# Mutating a nanobody against a bacterial DUF2116 protein

The target is a bacterial DUF2116 family Zn-ribbon domain-containing protein.

Target sequence: MKKCPVCESVIVGRTDKKFCSAKCKSVHQYETRQQTEAFYLEVDRQLKINRKILKTYNYKGYTTVRKSALLNDGFNPGFFTHYWKNSRGDVYFFVYDYGFLDLKKSGKNKYLIVQWQEYMRK

Starting nanobody, numbered sequentially along the chain: EVQLVESGGGLVQPGRSLTLSCAASGFDFEDYIMGWYRQAPGKQRELVAAIIASFTHYADSVKGRFTISRDNAKNSIYLQMNSLRPEDTALYYCAATDQDGTDSKTYWGQGTQVTVSS

Structure prediction before any mutation:
């Protein structure tokens, strides 16, 4: 059996030849990456969405916003890159350079959205 | 209802310090961004410092000299102003902002005057 796995044309030539052309080899490599990297690409996509949403709201360097508004825009709080814990024990989750804090005592169910500051590098 | 009462303003010499206080009532202190704004004659009102939970933000012109703090038990915020300069002369307002994204409502105090003059 000597058919190209991309176009199903008969492969002519050496017995170790796997694709009928360089074009079909390139298509196969691209499709394999999409399959093997699916979860990484899913996480990467959601992180980019989250960062864009946080940046859009945080035009002043800090903002509060109802959780429902963020969720309706496609924000997913389960997707972040790292965290920062302040001296009072509050945990800020960051999506790259923008972070969010759950204002747990707020009766209005809000996140505080902040931009990364150098003092947080500690 | 919502009330914000500032105190602690006065006339001081350059390089001295002042502490402003703002007592708040009529709202859930945790739900609002609390802040200090100032307005010099002929200028627009500008943000000096803001605090929500333990997060603080300062205008560049006051960073390192002013410190905002809060006391939840007294429903109060404070502004410690060190190394005062003549350009800090202004009417200082306490503010409480209920912000939801780009939508906001701000409640203002009556203001307390700070004058820095030799």
């Amino acid at each position: 059996m000597k058919k190209c796995p991309v176009c199903e044309s008969v492969i002519v030539g050496r017995t170790d030849k796997k694709f009928c052309s360089a074009k079909c080899k390139s298509v196969h490599q691209y499709e394999t990456r999409q399959q093997t990297e699916a979860f990484y690409l899913e996480v990467d996509r959601q992180l980019k969405i989250n960062r864009k949403i946080l940046k859009t709201y945080n035009y002043k360097g800090y903002t509060t916003v109802r959780k429902s508004a963020l969720l309706n825009d496609g924000f997913n709080p389960g997707f972040f890159t790292h965290y920062w814990k302040n001296s009072r024990g509050d945990v800020y989750f960051f999506v790259y350079d923008y972070g969010f804090l759950d204002l747990k005592k707020s009766g209005k169910n809000k996140y505080l959205i902040v931009q990364w500051q150098e003092y947080m590098r500690k | 209802e919502v009330q914000l009462v500032e105190s602690g303003g006065g006339l001081v010499q350059p390089g001295r310090s002042l502490t402003l206080s703002c007592a708040a009532s009529g709202f859930d202190f945790e739900d609002y961004i609390m802040g200090w704004y100032r307005q010099a004659p002929g200028k627009q009102r500008e943000l000096v410092a803001a605090i929500i939970a333990s997060f603080t933000h300062y205008a560049d012109s006051v960073k390192g000299r002013f410190t905002i703090s809060r006391d939840n038990a007294k429903n109060s915020i404070y502004l410690q102003m060190n190394s005062l300069r003549p350009e800090d002369t202004a009417l200082y307002y306490c503010a409480a902002t209920d912000q939801d994204g780009t939508d906001s409502k701000t409640y203002w105090g009556q203001g307390t005057q700070v004058t820095v003059s030799s």

Every structure and every effect on binding described here comes from computation rather than experiment.

## Trial 1: D98->G

Binder D98, in CDR3, forms salt bridges with target K108 and K110. Against the starting design, the D98->G variant is predicted to bind far more weakly. No reliable pose emerges, plausibly because glycine removes the charge pairing and loosens the loop.

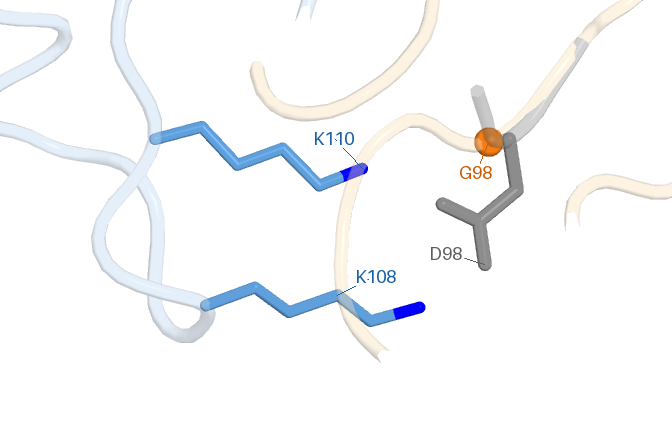
D98->G overlaid on the earlier pose, with the old side chain gray, the new residue orange, and target K108 and K110 blue. Each close-up shows one of several predicted models, with close polar atoms joined by dashes; a bond that most other predictions lack is treated as absent in the text.

## Trial 2: H57->R

Binder H57, in CDR2, rests against target Y62. Once H57->R is introduced, the nanobody becomes a weaker predicted binder. Its placement is uncertain, but target K60 lies nearby and may repel arginine.

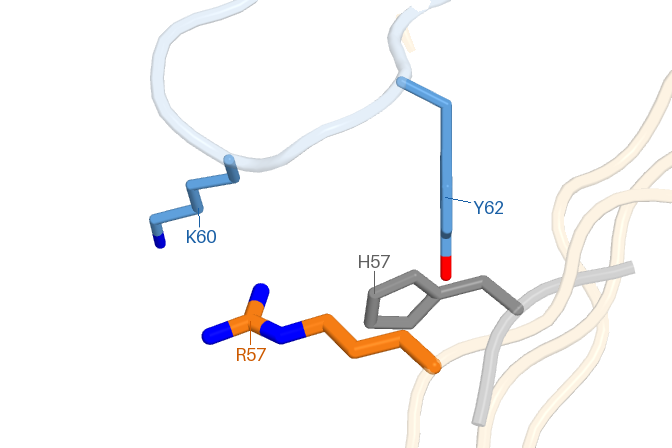
H57->R beside target K60 and Y62.

## Trial 3: D28->N + I33->R

In the binder's CDR1, D28 grazes target K105, while I33 contacts target Y62 and T64. With both mutations, predicted affinity declines steeply from the running best. There is no dependable pose, and the two effects cannot be separated.

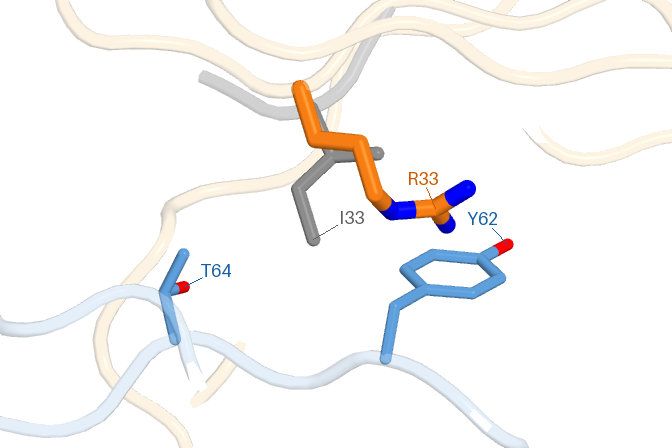
I33->R overlaid on the earlier pose, near target Y62 and T64.

## Trial 4: I33->S

Here binder I33, which lies against target Y62 and T64, changes alone. When you put I33->S into the binder, predicted affinity falls sharply. The complex is unresolved; serine is probably too small and polar to replace isoleucine's packing.

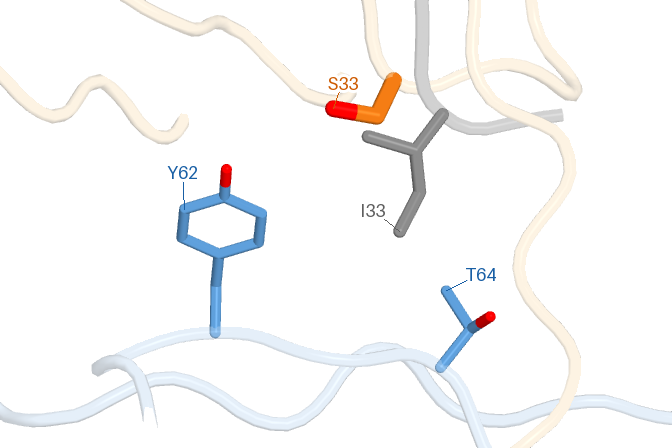
I33->S beside target Y62 and T64.

## Trial 5: F55->I + G101->F

Binder F55, in CDR2, nestles against target Y62, L112 and V114, and CDR3's G101 shares a backbone hydrogen bond with target T64. With both mutations, the binder is predicted to hold the target far more loosely. No convincing pose results. Lost aromatic packing, crowding of the backbone, or both could be responsible.

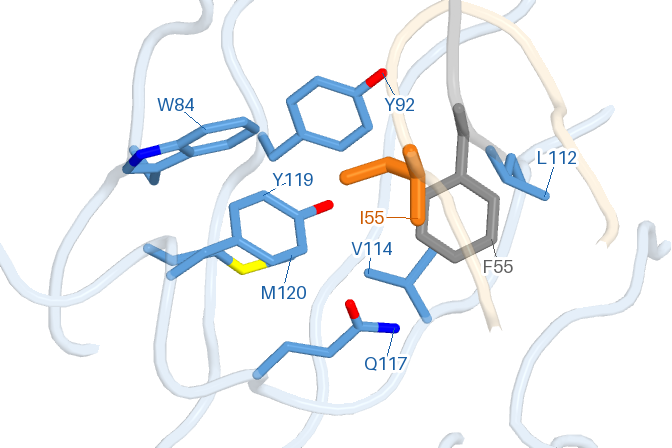
F55->I among target W84, Y92, L112 and V114.

## Trial 6: H57->L

Leucine replaces binder H57, the histidine against target Y62. Carrying H57->L, the binder forms a weaker predicted interaction than the running best. Leucine still touches Y62. Binder F55 and T56 gain contacts with target Q117 and Y119 respectively, while binder I52 loses target L103. These shifts do not clearly explain the decline, though the site may prefer a polar partner.

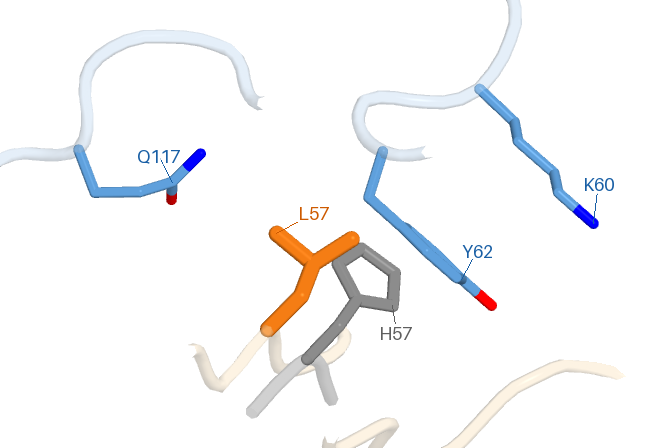
H57->L near target K60, Y62 and Q117.

## Trial 7: G101->L

Binder G101 pairs its backbone with that of target T64. Versus the running best, the G101->L variant is predicted to bind far more weakly. It cannot be placed reliably, perhaps because a side chain obstructs the close approach of the backbones.

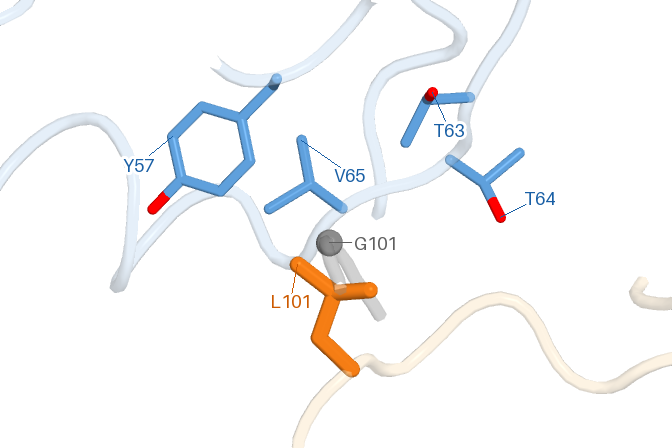
G101->L overlaid on the earlier pose, near target T63, T64 and V65.

## Trial 8: E30->W

Binder E30, in CDR1, leans on target K105. Once E30->W is introduced, predicted binding is about the same, and the mutation is not kept. Tryptophan touches target L103 and K105, but binder I33, I52 and F55 each lose some packing, so gains and losses may cancel.

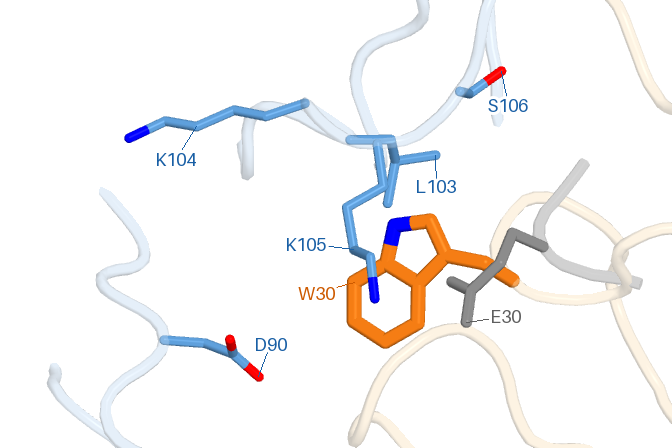
E30->W near target L103 and K105.

## Trial 9: D98->Q

Glutamine replaces binder D98, the partner of target K108 and K110. Predicted affinity shows a large decline from the running best, with no trustworthy pose. Since a polar amide fails as glycine does, the negative charge probably matters.

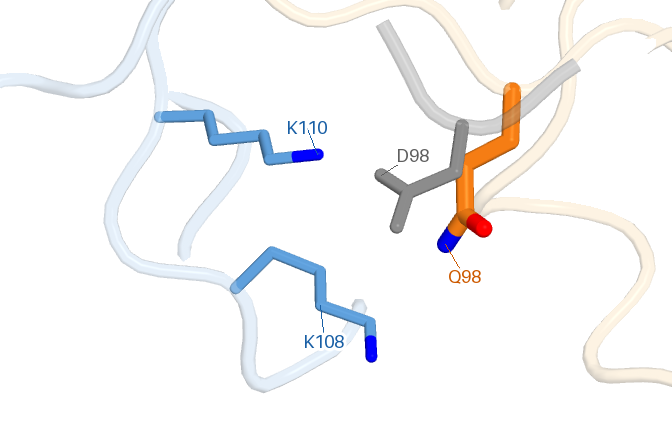
D98->Q beside target K108 and K110.

## Trial 10: G101->D

Aspartate replaces binder G101 at its backbone pairing with target T64. When you make this mutation, predicted affinity drops steeply, and the pose is uncertain. Greasy and charged replacements both fare badly, suggesting a need for glycine's small size or flexibility.

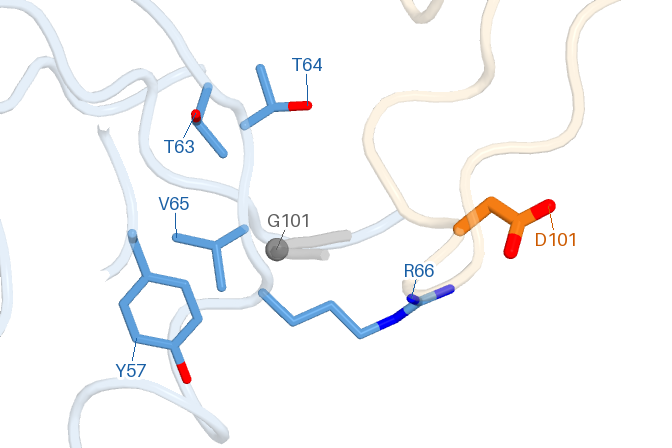
G101->D overlaid on the earlier pose, near target T64, V65 and R66.

## Trial 11: S54->D

Binder S54, in CDR2, hydrogen-bonds to target N86 and D90 and touches R88. With S54->D, the binder is predicted to bind more tightly, and this becomes the running best. Aspartate hydrogen-bonds to target N86 and Y92 and packs against N86. That fuller engagement apparently outweighs the like charge of nearby target D90.

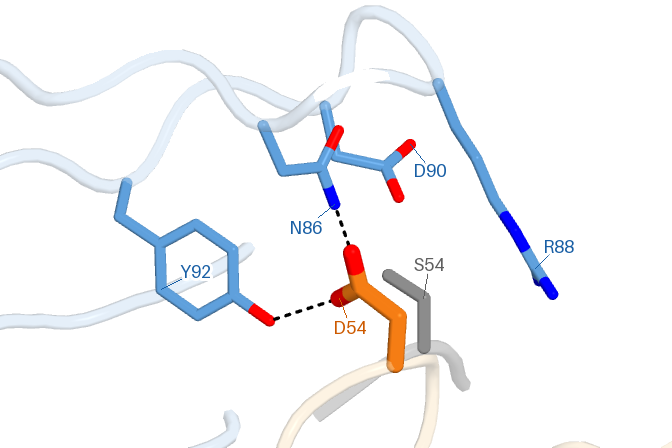
S54->D among target N86, R88, D90 and Y92.

## Trial 12: I52->W

In the running best, CDR2's I52 sits against target T64 and L112. Carrying I52->W, the binder forms a far weaker predicted interaction. No clear pose emerges; tryptophan is probably too bulky for this space.

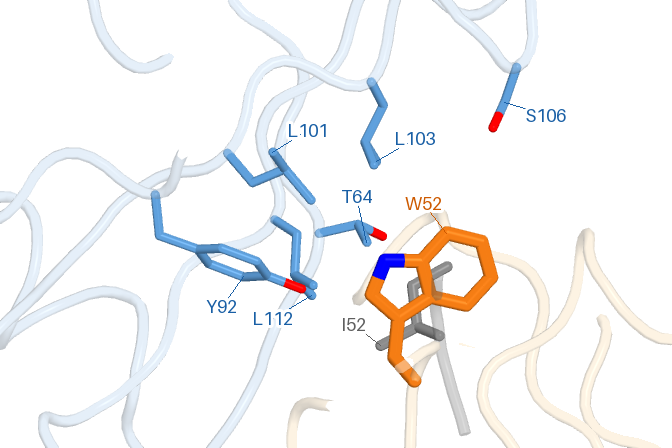
I52->W near target T64, L103 and L112.

## Trial 13: D54->Y

Binder D54 hydrogen-bonds to target N86 and Y92. The D54->Y variant and the running best are predicted to bind about equally, so aspartate stays. Tyrosine instead lies against target R88. This packing, with relief from repulsion by target D90, may offset the lost hydrogen bonds.

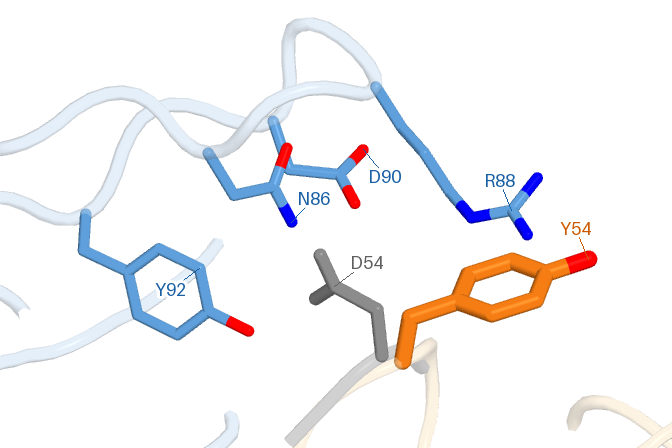
D54->Y among target N86, R88, D90 and Y92.

## Trial 14: D31->E + T102->R

Binder D31, in CDR1, hydrogen-bonds to target S106 and the G107 backbone and touches K108. Binder T102, in CDR3, only brushes target Y59. Once both mutations are introduced, the nanobody becomes a tighter predicted binder, and both carry forward.

Binder E31 now contacts target K104 and K110, and binder R102 packs against Y59, although binder D98 loses its bridge to target K108. Longer reach may help at either position, but neither mutation is tested alone.

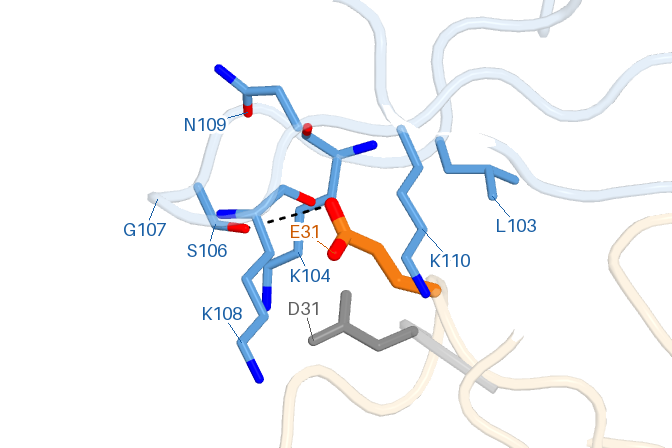
D31->E near target K104, S106, K108 and K110.

## Trial 15: D54->S + Q99->S

Binder D54 now engages target W84, N86 and Y92 and forms a salt bridge with R88. Binder Q99, in CDR3, touches target T63 and hydrogen-bonds to Y59, T64 and K110. Predicted affinity for the double variant is far below the running best.

Binder S54 bonds only to target D90. Binder S99 keeps the backbone-mediated bonds and adds a bond to target T63, but loses Y59. Either shortened side chain could account for the decline.

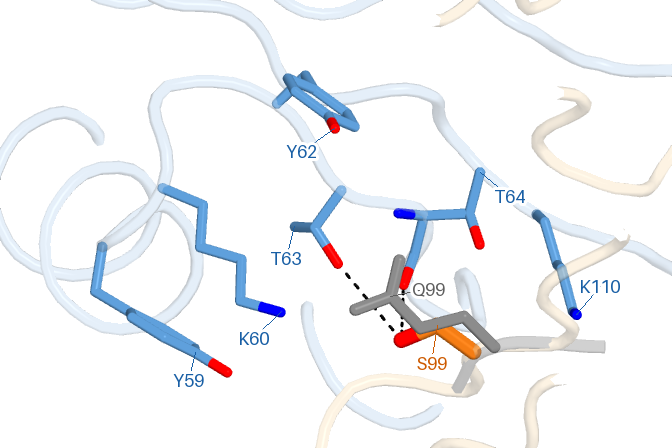
Q99->S near target Y59, T63, T64 and K110.

## Trial 16: H57->E

In the running best, binder H57 makes only glancing contact with target Y62. When you put H57->E into the binder, predicted affinity rises, giving a new running best. Glutamate forms a salt bridge with target K60 and both packs against and hydrogen-bonds to Y62. Given the declines with arginine and leucine, negative charge seems to suit this site.

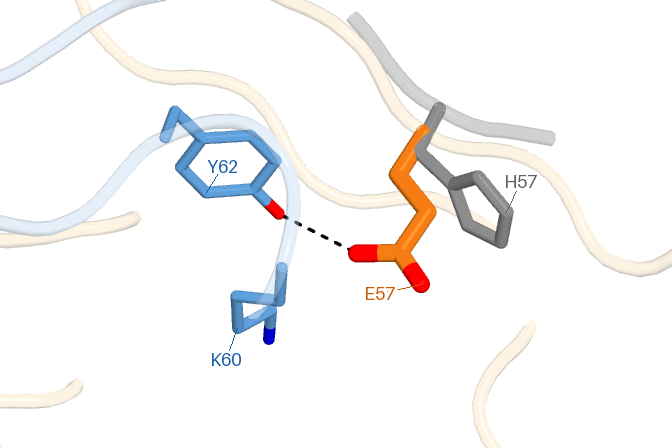
H57->E beside target K60 and Y62.

## Trial 17: D54->G

Binder D54 contacts target W84, N86, R88 and Y92. With D54->G, the binder is predicted to bind far more loosely. Glycine scarcely reaches R88, and binder F55 loses target Y92 and M120. A new backbone bond from binder A53 to Y92 apparently cannot compensate, suggesting that a side chain at 54 also supports neighbouring packing.

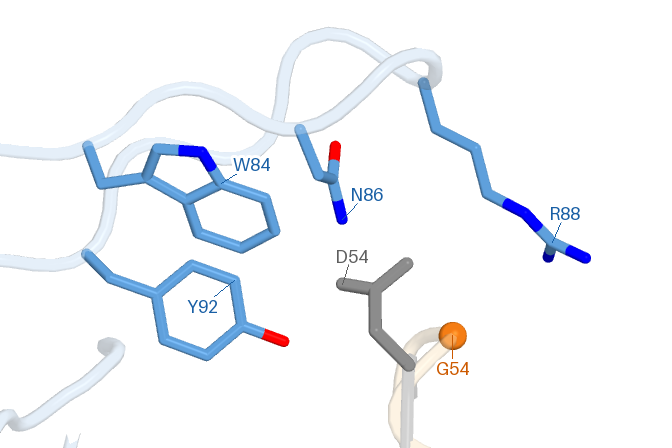
D54->G among target W84, N86, R88 and Y92.

## Trial 18: E57->D

Binder E57 pairs with target K60 and hydrogen-bonds to Y62. Carrying E57->D, the binder forms a predicted interaction that roughly matches the running best, so glutamate stays. Aspartate retains only the Y62 packing, while binder G101 gains a backbone bond to target Y59. That bond may compensate, or negative charge near K60 may suffice without a direct bridge.

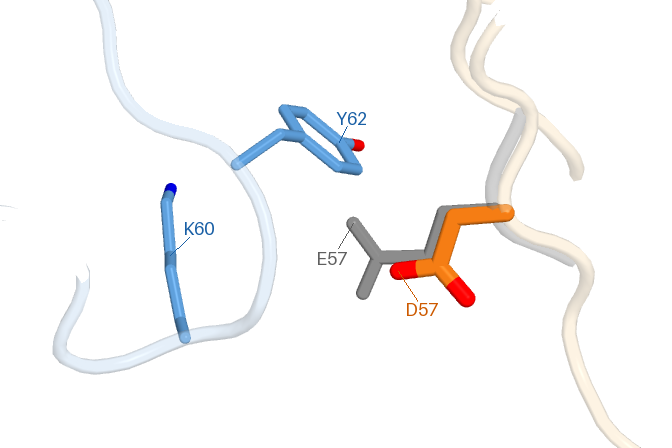
E57->D beside target K60 and Y62.

## Trial 19: R102->Y

Binder R102 lies against target Y59. The R102->Y variant is predicted to bind about as well as the running best, and arginine stays. Tyrosine keeps that packing and hydrogen-bonds to the backbone of target T56, while binder G101 bonds to Y59. The added bonds bring no evident gain, so the shared packing may matter more.

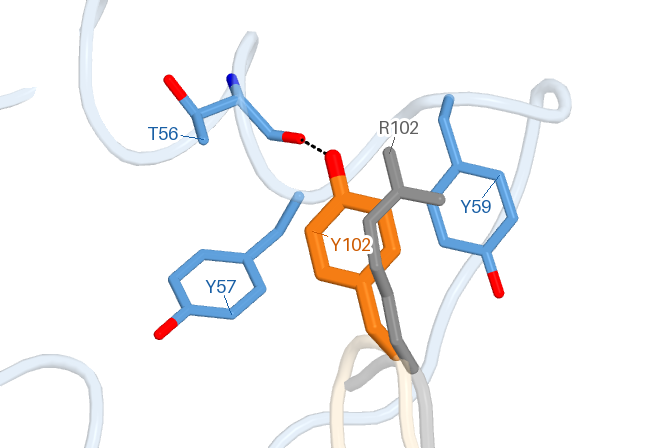
R102->Y near target T56, Y57 and Y59.

## The final design

The overall best comes from trial 16 and carries D31->E + S54->D + H57->E + T102->R. It is predicted to bind far better than the start, with a confidently modelled interface.

Final sequence: EVQLVESGGGLVQPGRSLTLSCAASGFDFEEYIMGWYRQAPGKQRELVAAIIADFTEYADSVKGRFTISRDNAKNSIYLQMNSLRPEDTALYYCAATDQDGRDSKTYWGQGTQVTVSS

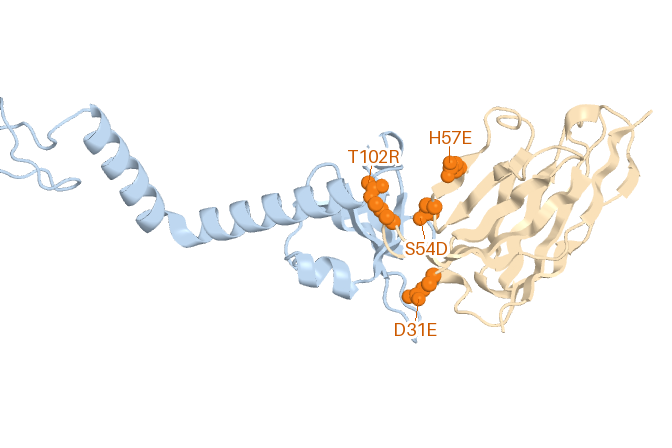
The final complex, with the target pale blue, the binder pale orange, and side chains that differ from the start as orange spheres.

## What this target wants from a binder

In CDR3, the predictions favor aspartate at 98, facing target K110, and glycine at 101, pairing with the target's T64 backbone. Between them, binder Q99 supplies hydrogen bonds and binder D100 pairs with target R66, though neither is tested alone. At binder position 102, arginine or tyrosine can cover target Y59. Binder E31 contacts target K110, but its benefit is seen only together with R102.

Around target Y62, the predictions favor keeping the binder's hydrophobic I33 and I52, and probably F55, which changes only in a double mutation. They favor an acidic residue at binder position 57, near target K60. Binder position 54 does best with a side chain that engages the target's N86 and R88 patch, whether aspartate or tyrosine.

In the binder, the predictions argue against neutralizing 98, adding a side chain at 101, serine at 33, tryptophan at 52, glycine at 54, and arginine or leucine at 57.